# Mutating a minibinder against a Paenibacillus darwinianus kinase

The target is 4-(cytidine 5'-diphospho)-2-C-methyl-D-erythritol kinase from Paenibacillus darwinianus, an enzyme of isoprenoid precursor synthesis.

Target sequence: MRVYEKAPAKINLLLDVLHKRNDGFHEVEMIMTMVDLADRLTMEELPRDTIIISSQAGYIPLDEKNLAFQAARLIKDRYDVRKGVYIHLDKHIPVAAGLAGGSSDAAAALRGLNRLWGLNISKEELARLGAELGSDVPFCVTGGTAVARGRGEWLEP

Starting minibinder, 89 residues: GHISEDNAKRHLRAEAKRRGVKKVKVIDKLFEDYVELPDGAYYTILFLVLLDGIPQVAFGRAPDDGSEPDDWEFEFNFYRFLDPIEVNN

Structure prediction before any mutation:
Amino acid sequence: MRVYEKAPAKINLLLDVLHKRNDGFHEVEMIMTMVDLADRLTMEELPRDTIIISSQAGYIPLDEKNLAFQAARLIKDRYDVRKGVYIHLDKHIPVAAGLAGGSSDAAAALRGLNRLWGLNISKEELARLGAELGSDVPFCVTGGTAVARGRGEWLEP
Amino acid sequence: GHISEDNAKRHLRAEAKRRGVKKVKVIDKLFEDYVELPDGAYYTILFLVLLDGIPQVAFGRAPDDGSEPDDWEFEFNFYRFLDPIEVNN
Repeated sequence: MRVYEKAPAKINLLLDVLHKRNDGFHEVEMIMTMVDLADRLTMEELPRDTIIISSQAGYIPLDEKNLAFQAARLIKDRYDVRKGVYIHLDKHIPVAAGLAGGSSDAAAALRGLNRLWGLNISKEELARLGAELGSDVPFCVTGGTAVARGRGEWLEP
Repeated sequence: GHISEDNAKRHLRAEAKRRGVKKVKVIDKLFEDYVELPDGAYYTILFLVLLDGIPQVAFGRAPDDGSEPDDWEFEFNFYRFLDPIEVNN
């Protein structure tokens, strides 16, 4: 059985610079949203209880440092899945701080493994699992558009 | 290293014209970054744009080849905003 998932890039749009915080950063309001720049994941069950990552990209780790690997480990541990998985990462999202490519890959792995193994995990629970992997992963699980507030990056005069 | 926004926008507009876009409006710079990869370092920049009135993002990348910022050869691609991803159980 084989499952495909898209991993779209996440971007932040600055809505407003609200006020200067006590720590010297500004409180900012942002929209998070997704664009059609995406990695593509192919997931296939393996009979051996192992996790194998492959990619055409030479610049990403293929072991436990990879967030998609970590997503697979998390699902297997949390839901006691004894089956293995082969995940191919077709990388298109460039390495850039503002695009969340690795987090989106992790989110796509959570969605895909949910389908591959018929675990019937709710969207809300997938997002909660995603929070264990990284702060951007919950948003990448569902996508769409969300408003966030928090500390902005350094704002130059 | 500092990105020349005017140079980046020139490359952005040139790529949009190559794709047949008639009106390009740059709304905002969303971020810029410096990325080190095994094959070299790159400057990256993301703009919010209107391409013939349609909101999109324009992602540009230029290699750090030691040239002056006004001479950096940005390559741009354009991407649409997406609807929410459905989770199937």

The site on the target combines strand residues, including Pro8, Ile11, Leu13, Thr33 and Met34, with loops carrying Val35 to Leu37, Tyr59, Pro94 to Leu99, Gly144 and Thr145. It is mostly nonpolar, with an acidic side chain at Asp36. All structures and binding effects here are computed, not measured.

## 1. Leu50→Gln

Leu50, on the binder's second strand, makes no lasting contact with the target. The binder with Leu50→Gln is predicted to outbind the starting design, and the mutation is carried forward.

Gln50 makes no lasting contact either, but other contacts rearrange. Binder Leu46 gains target Leu99, binder Phe59 gains target Ala96, and binder Phe31 trades target Leu99 for Ala97. Binder Asp33 loses its hydrogen bond to target Ala97, and binder Pro84 leaves target Gly144. The benefit is presumably indirect.

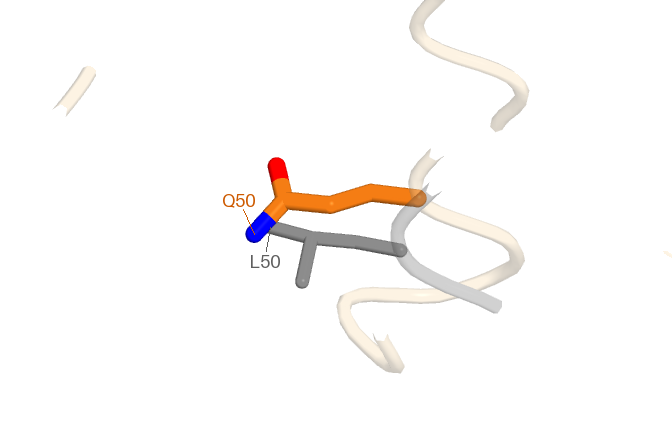
Leu50→Gln, with the old side chain gray and the new one orange; target residues, blue in close-ups, are too distant to appear here. The close-ups each come from a single predicted structure, whose polar contacts are dashed; some don't hold up in repeat predictions, and the text doesn't count them.

## 2. Tyr79→Arg

Tyr79, on the binder's fourth strand, lies against target Val35 and Leu37. Our calculations indicate that Tyr79→Arg strongly disfavors complex formation relative to the best design so far, so it is dropped.

The variant cannot be placed reliably on the target, leaving its contacts unknown. A flexible, charged side chain is probably a poor substitute for a ring covering this aliphatic patch.

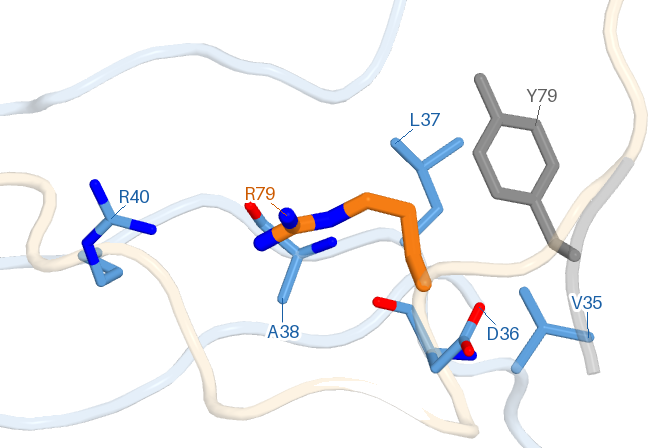
Tyr79→Arg, with the variant laid onto the earlier design's pose, near target Val35, Asp36 and Leu37.

## 3. Asp83→Tyr

Binder loop residue Asp83 touches target Gly144 and hydrogen-bonds to the backbone and side chain of Thr145. Given Asp83→Tyr, the model expects essentially unaltered binding, and the best design so far stands.

Tyr83 rests against target Met34 and Gly144 and hydrogen-bonds to the Gly144 backbone. These interactions may roughly repay the lost bonds to Thr145.

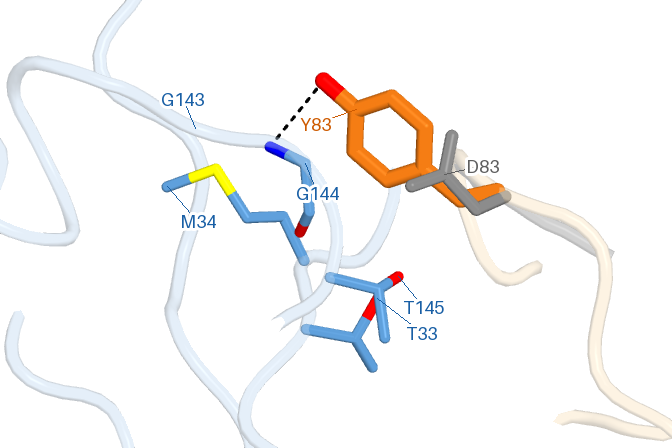
Asp83→Tyr beside target Met34, Gly144 and Thr145.

## 4. Phe59→Tyr

Phe59, on the binder's third strand, sits against target Pro94, Ala96 and Leu99. The Phe59→Tyr variant's predicted affinity sinks far below that of the best design so far, and phenylalanine stays.

The new ring keeps only target Pro94, and the binder shifts. Among other rearrangements, binder Val35 loses target Val95 and binder Leu46 loses target Leu99. The added hydroxyl is likely costly to bury against a nonpolar loop without a hydrogen-bond partner.

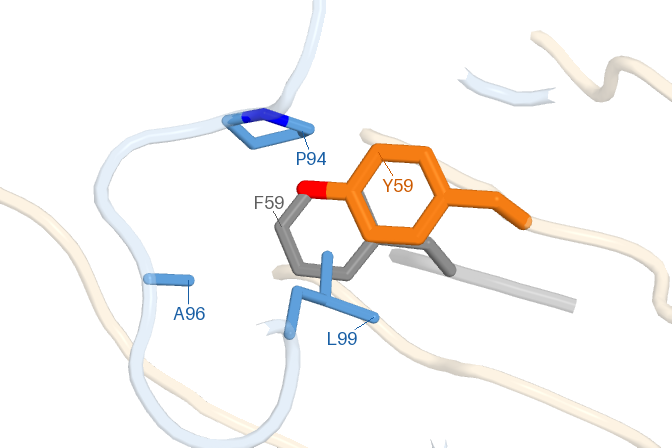
Phe59→Tyr with target Pro94, Ala96 and Leu99.

## 5. Asp33→Phe

Asp33, on the binder's first strand, only grazes target Ala97. The binder with Asp33→Phe is predicted to underperform the best design so far by a wide margin and is set aside.

Phe33 reaches target Ala96, but the binder settles differently. Although contacts form elsewhere, binder Val35 and Leu37 both leave target Val95, and binder Leu46 leaves target Leu99. Accommodating the ring seems to cost more packing than it supplies.

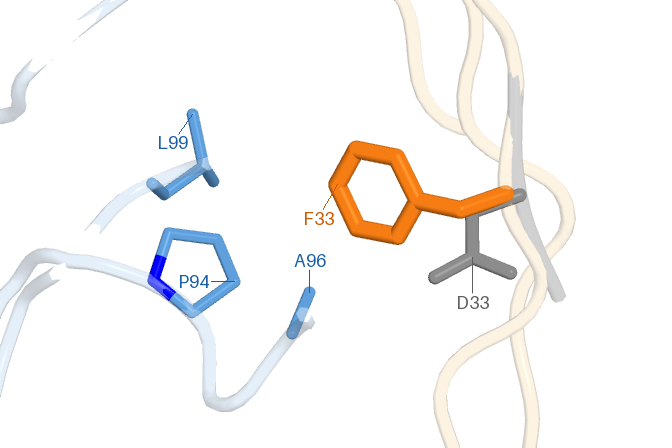
Asp33→Phe, with the old binder laid onto the new pose, near target Pro94, Ala96 and Leu99.

## 6. Arg80→Glu

Binder loop residue Arg80 uses its main chain to hydrogen-bond with both the backbone and side chain of target Asp36. Our calculations indicate that Arg80→Glu strongly disfavors complex formation, so the best design so far keeps arginine.

Glu80 retains the bond between backbones but loses the one to the Asp36 side chain, and the binder moves on the target. Repulsion between neighboring carboxylates is a plausible cause, even though the arginine showed no salt bridge.

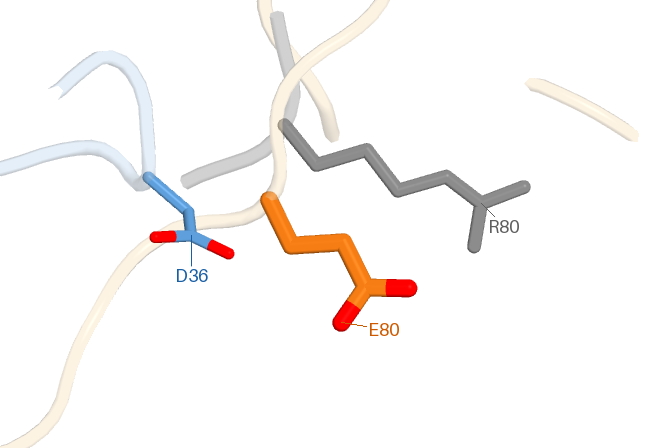
Arg80→Glu next to target Asp36.

## 7. Glu86→Val

Glu86 lies in a binder loop with no persistent target contact. Given Glu86→Val, the model expects binding about equal to that of the best design so far, and the mutation is not kept.

Val86 also finds no partner, which probably explains the indifference. Binder Asp33 regains its hydrogen bond to the target Ala97 backbone, without evident benefit.

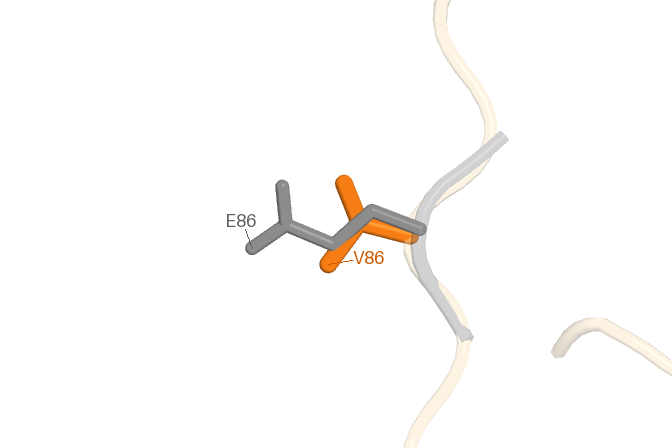
Glu86→Val, with no target residue near enough to be drawn.

## 8. Phe81→Trp

Binder loop residue Phe81 nestles against target Leu13, Thr33 and Val35. The Phe81→Trp variant's computed affinity falls far below that of the best design so far, and it is discarded.

Trp81 keeps target Leu13 and Thr33 and reaches Ile11, but gives up Val35. The larger indole may fit poorly in a space suited to a phenyl ring.

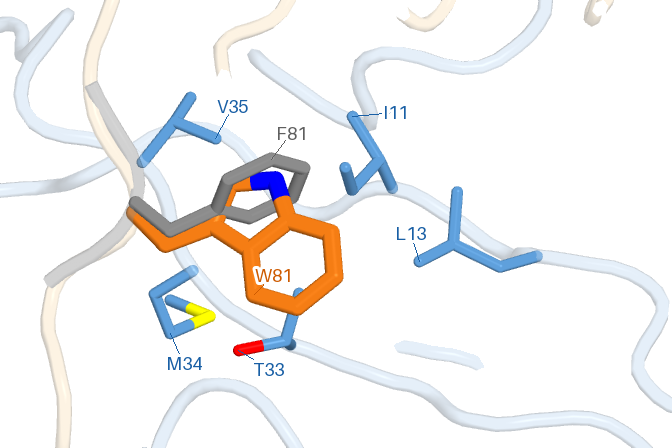
Phe81→Trp among target Ile11, Leu13, Thr33 and Val35.

## 9. Leu82→Phe

Leu82, next along the binder loop, contacts target Pro8, Met34, Val35 and Asp36, and its backbone hydrogen-bonds to that of Met34. The binder with Leu82→Phe is predicted to underperform the best design so far, so leucine remains.

Phe82 preserves all these interactions, but neighboring Phe81 loses target Leu13. The extra bulk may nudge that neighbor out of position.

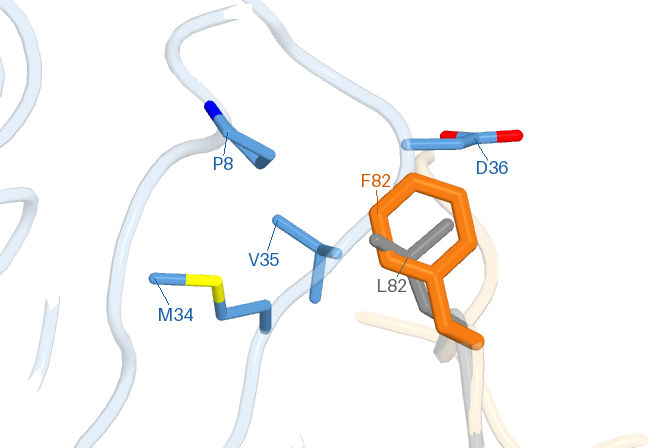
Leu82→Phe against target Pro8, Met34, Val35 and Asp36.

## 10. Phe31→Asp

Phe31, on the binder's first strand, leans on target Ala97. Our calculations indicate that Phe31→Asp favors complex formation relative to the best design so far, and it is carried forward alongside Leu50→Gln.

Asp31 touches both target Ala97 and Gly98. Binder Leu46 also reaches Gly98, and binder Asp33 recovers its hydrogen bond to the Ala97 backbone. A shorter side chain may let the strands sit closer to this small-residue loop. The hydrogen bond alone is an unlikely explanation, since it also returned with Glu86→Val.

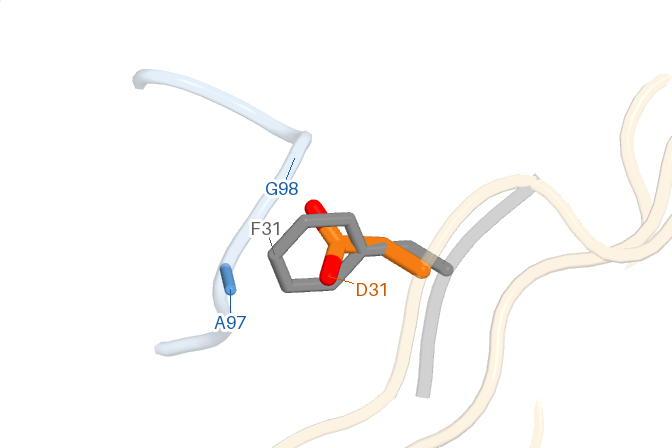
Phe31→Asp beside target Ala97 and Gly98.

## 11. Phe59→Tyr

This mutation now comes on the Leu50→Gln + Phe31→Asp background, where binder Phe59 still meets target Pro94, Ala96 and Leu99. The variant's predicted affinity sinks below that of the best design so far, and it is not adopted.

This time the tyrosine holds target Pro94 and Leu99, while binder Asp31 loses target Gly98. On both backgrounds the ring loses target Ala96, suggesting that the hydroxyl keeps it from seating as phenylalanine does.

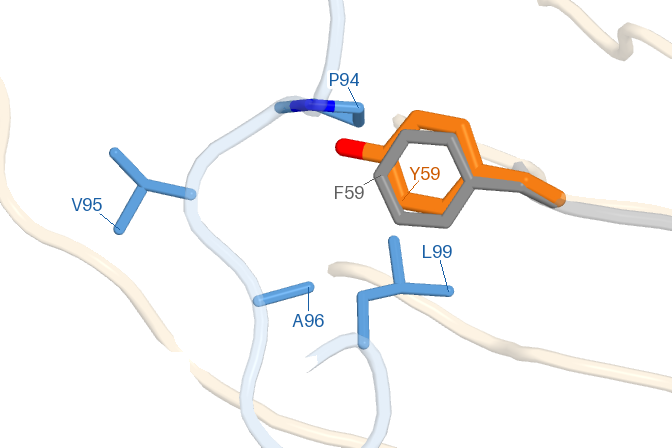
Phe59→Tyr with target Pro94, Val95, Ala96 and Leu99.

## 12. Thr44→Ile

Thr44, on the binder's second strand, rests on target Ala96. Given Thr44→Ile, the model expects diminished binding, and the best design so far is unchanged.

Ile44 only brushes Ala96. Binder Asp31 loses target Ala97 and Gly98, and binder Leu46 also loses Gly98. The bigger side chain may hold the target loop away from the binder's strands.

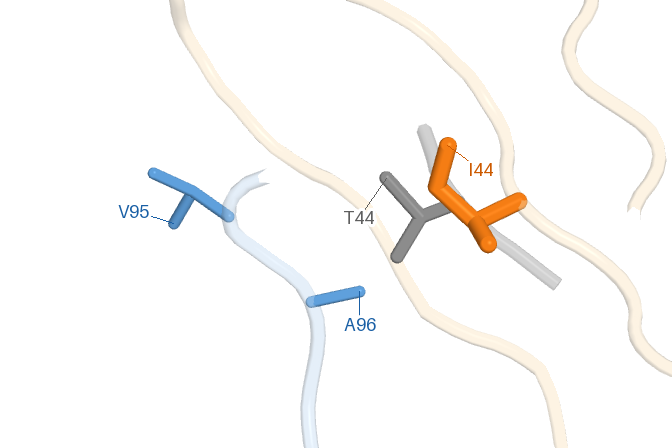
Thr44→Ile near target Val95 and Ala96.

## 13. Leu46→Ala

Leu46, on the same binder strand, presses against target Gly98 and Leu99. The binder with Leu46→Ala is predicted to fall far short of the best design so far and is dropped.

Ala46 has no stable contact with the target. Binder Asp31, Thr44 and Val57 also lose target Gly98, Ala96 and Ile11, respectively. A methyl group probably leaves a gap that loosens the surrounding interface.

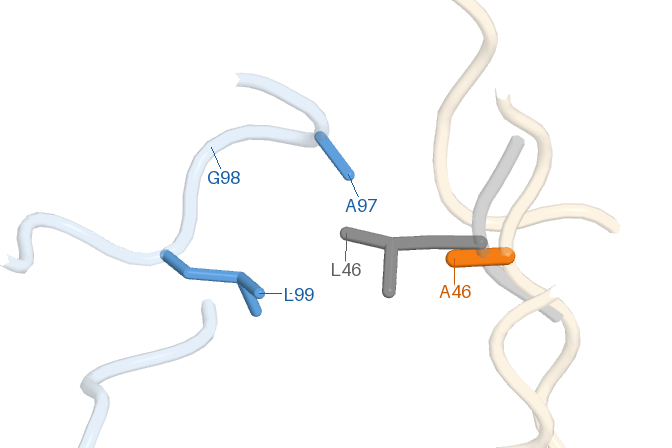
Leu46→Ala with target Ala97, Gly98 and Leu99.

## 14. Leu46→Tyr

The same binder leucine, in contact with target Gly98 and Leu99, now becomes aromatic. Our calculations indicate that Leu46→Tyr strongly disfavors complex formation, so the best design so far retains leucine.

Tyr46 touches target Ile11 and Leu99 and hydrogen-bonds to the Ala97 backbone, but binder Asp31 loses target Ala97 and Gly98. Together with the alanine result, this suggests that position 46 needs enough bulk to fill the space without displacing its neighbors.

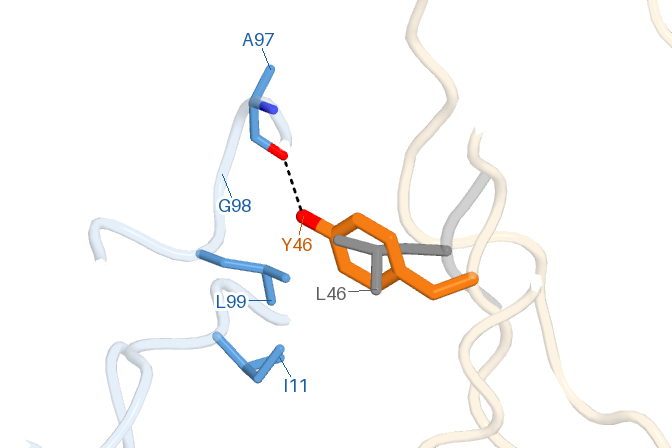
Leu46→Tyr among target Ile11, Ala97, Gly98 and Leu99.

## 15. Val57→Phe

Val57, on the binder's third strand, contacts target Ile11 and Val35. Given Val57→Phe, the model expects much weaker binding than for the best design so far, and valine is kept.

Phe57 holds those partners and adds target Leu99. However, binder Asp31 and Leu46 lose target Gly98, and binder Thr44 loses target Ala96. The ring probably acts as a wedge, gaining contact at its neighbors' expense.

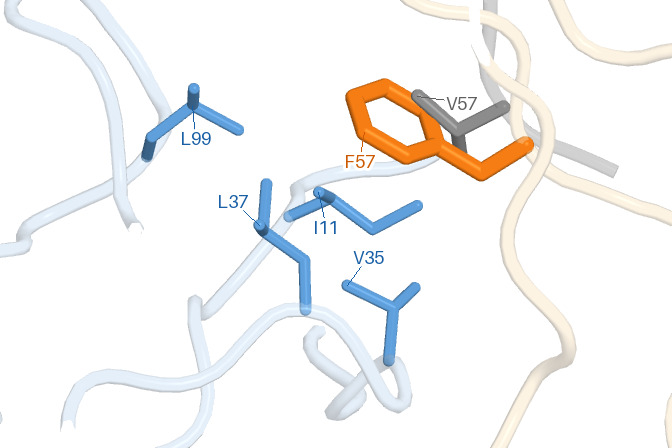
Val57→Phe among target Ile11, Val35, Leu37 and Leu99.

## The final design and what the target wants

The best design overall is Leu50→Gln + Phe31→Asp. It is predicted to bind far better than the starting design, and its interface is modelled with confidence.

Final sequence: GHISEDNAKRHLRAEAKRRGVKKVKVIDKLDEDYVELPDGAYYTILFLVQLDGIPQVAFGRAPDDGSEPDDWEFEFNFYRFLDPIEVNN

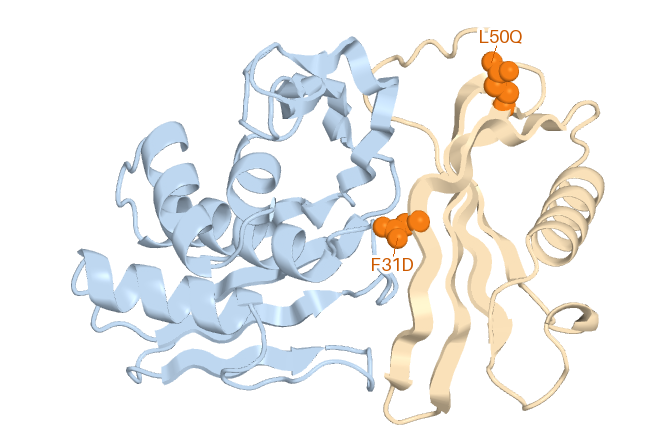
The whole final complex, with the target pale blue, the binder pale orange, and the side chains of binder Asp31 and Gln50 as orange spheres.

The predictions favor a close fit against the target loop from Pro94 to Leu99. On the binder, that means short side chains at Asp31, Asp33 and Thr44, a medium aliphatic one at Leu46, and a ring without a hydroxyl at Phe59. Binder Val35 and Leu37 cover target Val95, though neither was varied.

Around target Ile11, Leu13 and Thr33 to Leu37, the predictions favor nonpolar binder side chains of matched size: compact Val57, aromatic Tyr79 and Phe81, and aliphatic Leu82. The main chain of binder Arg80 and Leu82 adds hydrogen bonds to target Asp36 and Met34. Binder position 83 tolerates tyrosine and position 86 valine, while glutamine is preferred to leucine at position 50, away from direct contact.

In the binder, the predictions argue against extra bulk at positions 33, 44, 46, 57, 59, 81 and 82, truncation at 46, arginine at 79 and an acidic side chain at 80. A new contact seems to be worth little if it pulls neighboring binder residues off the target.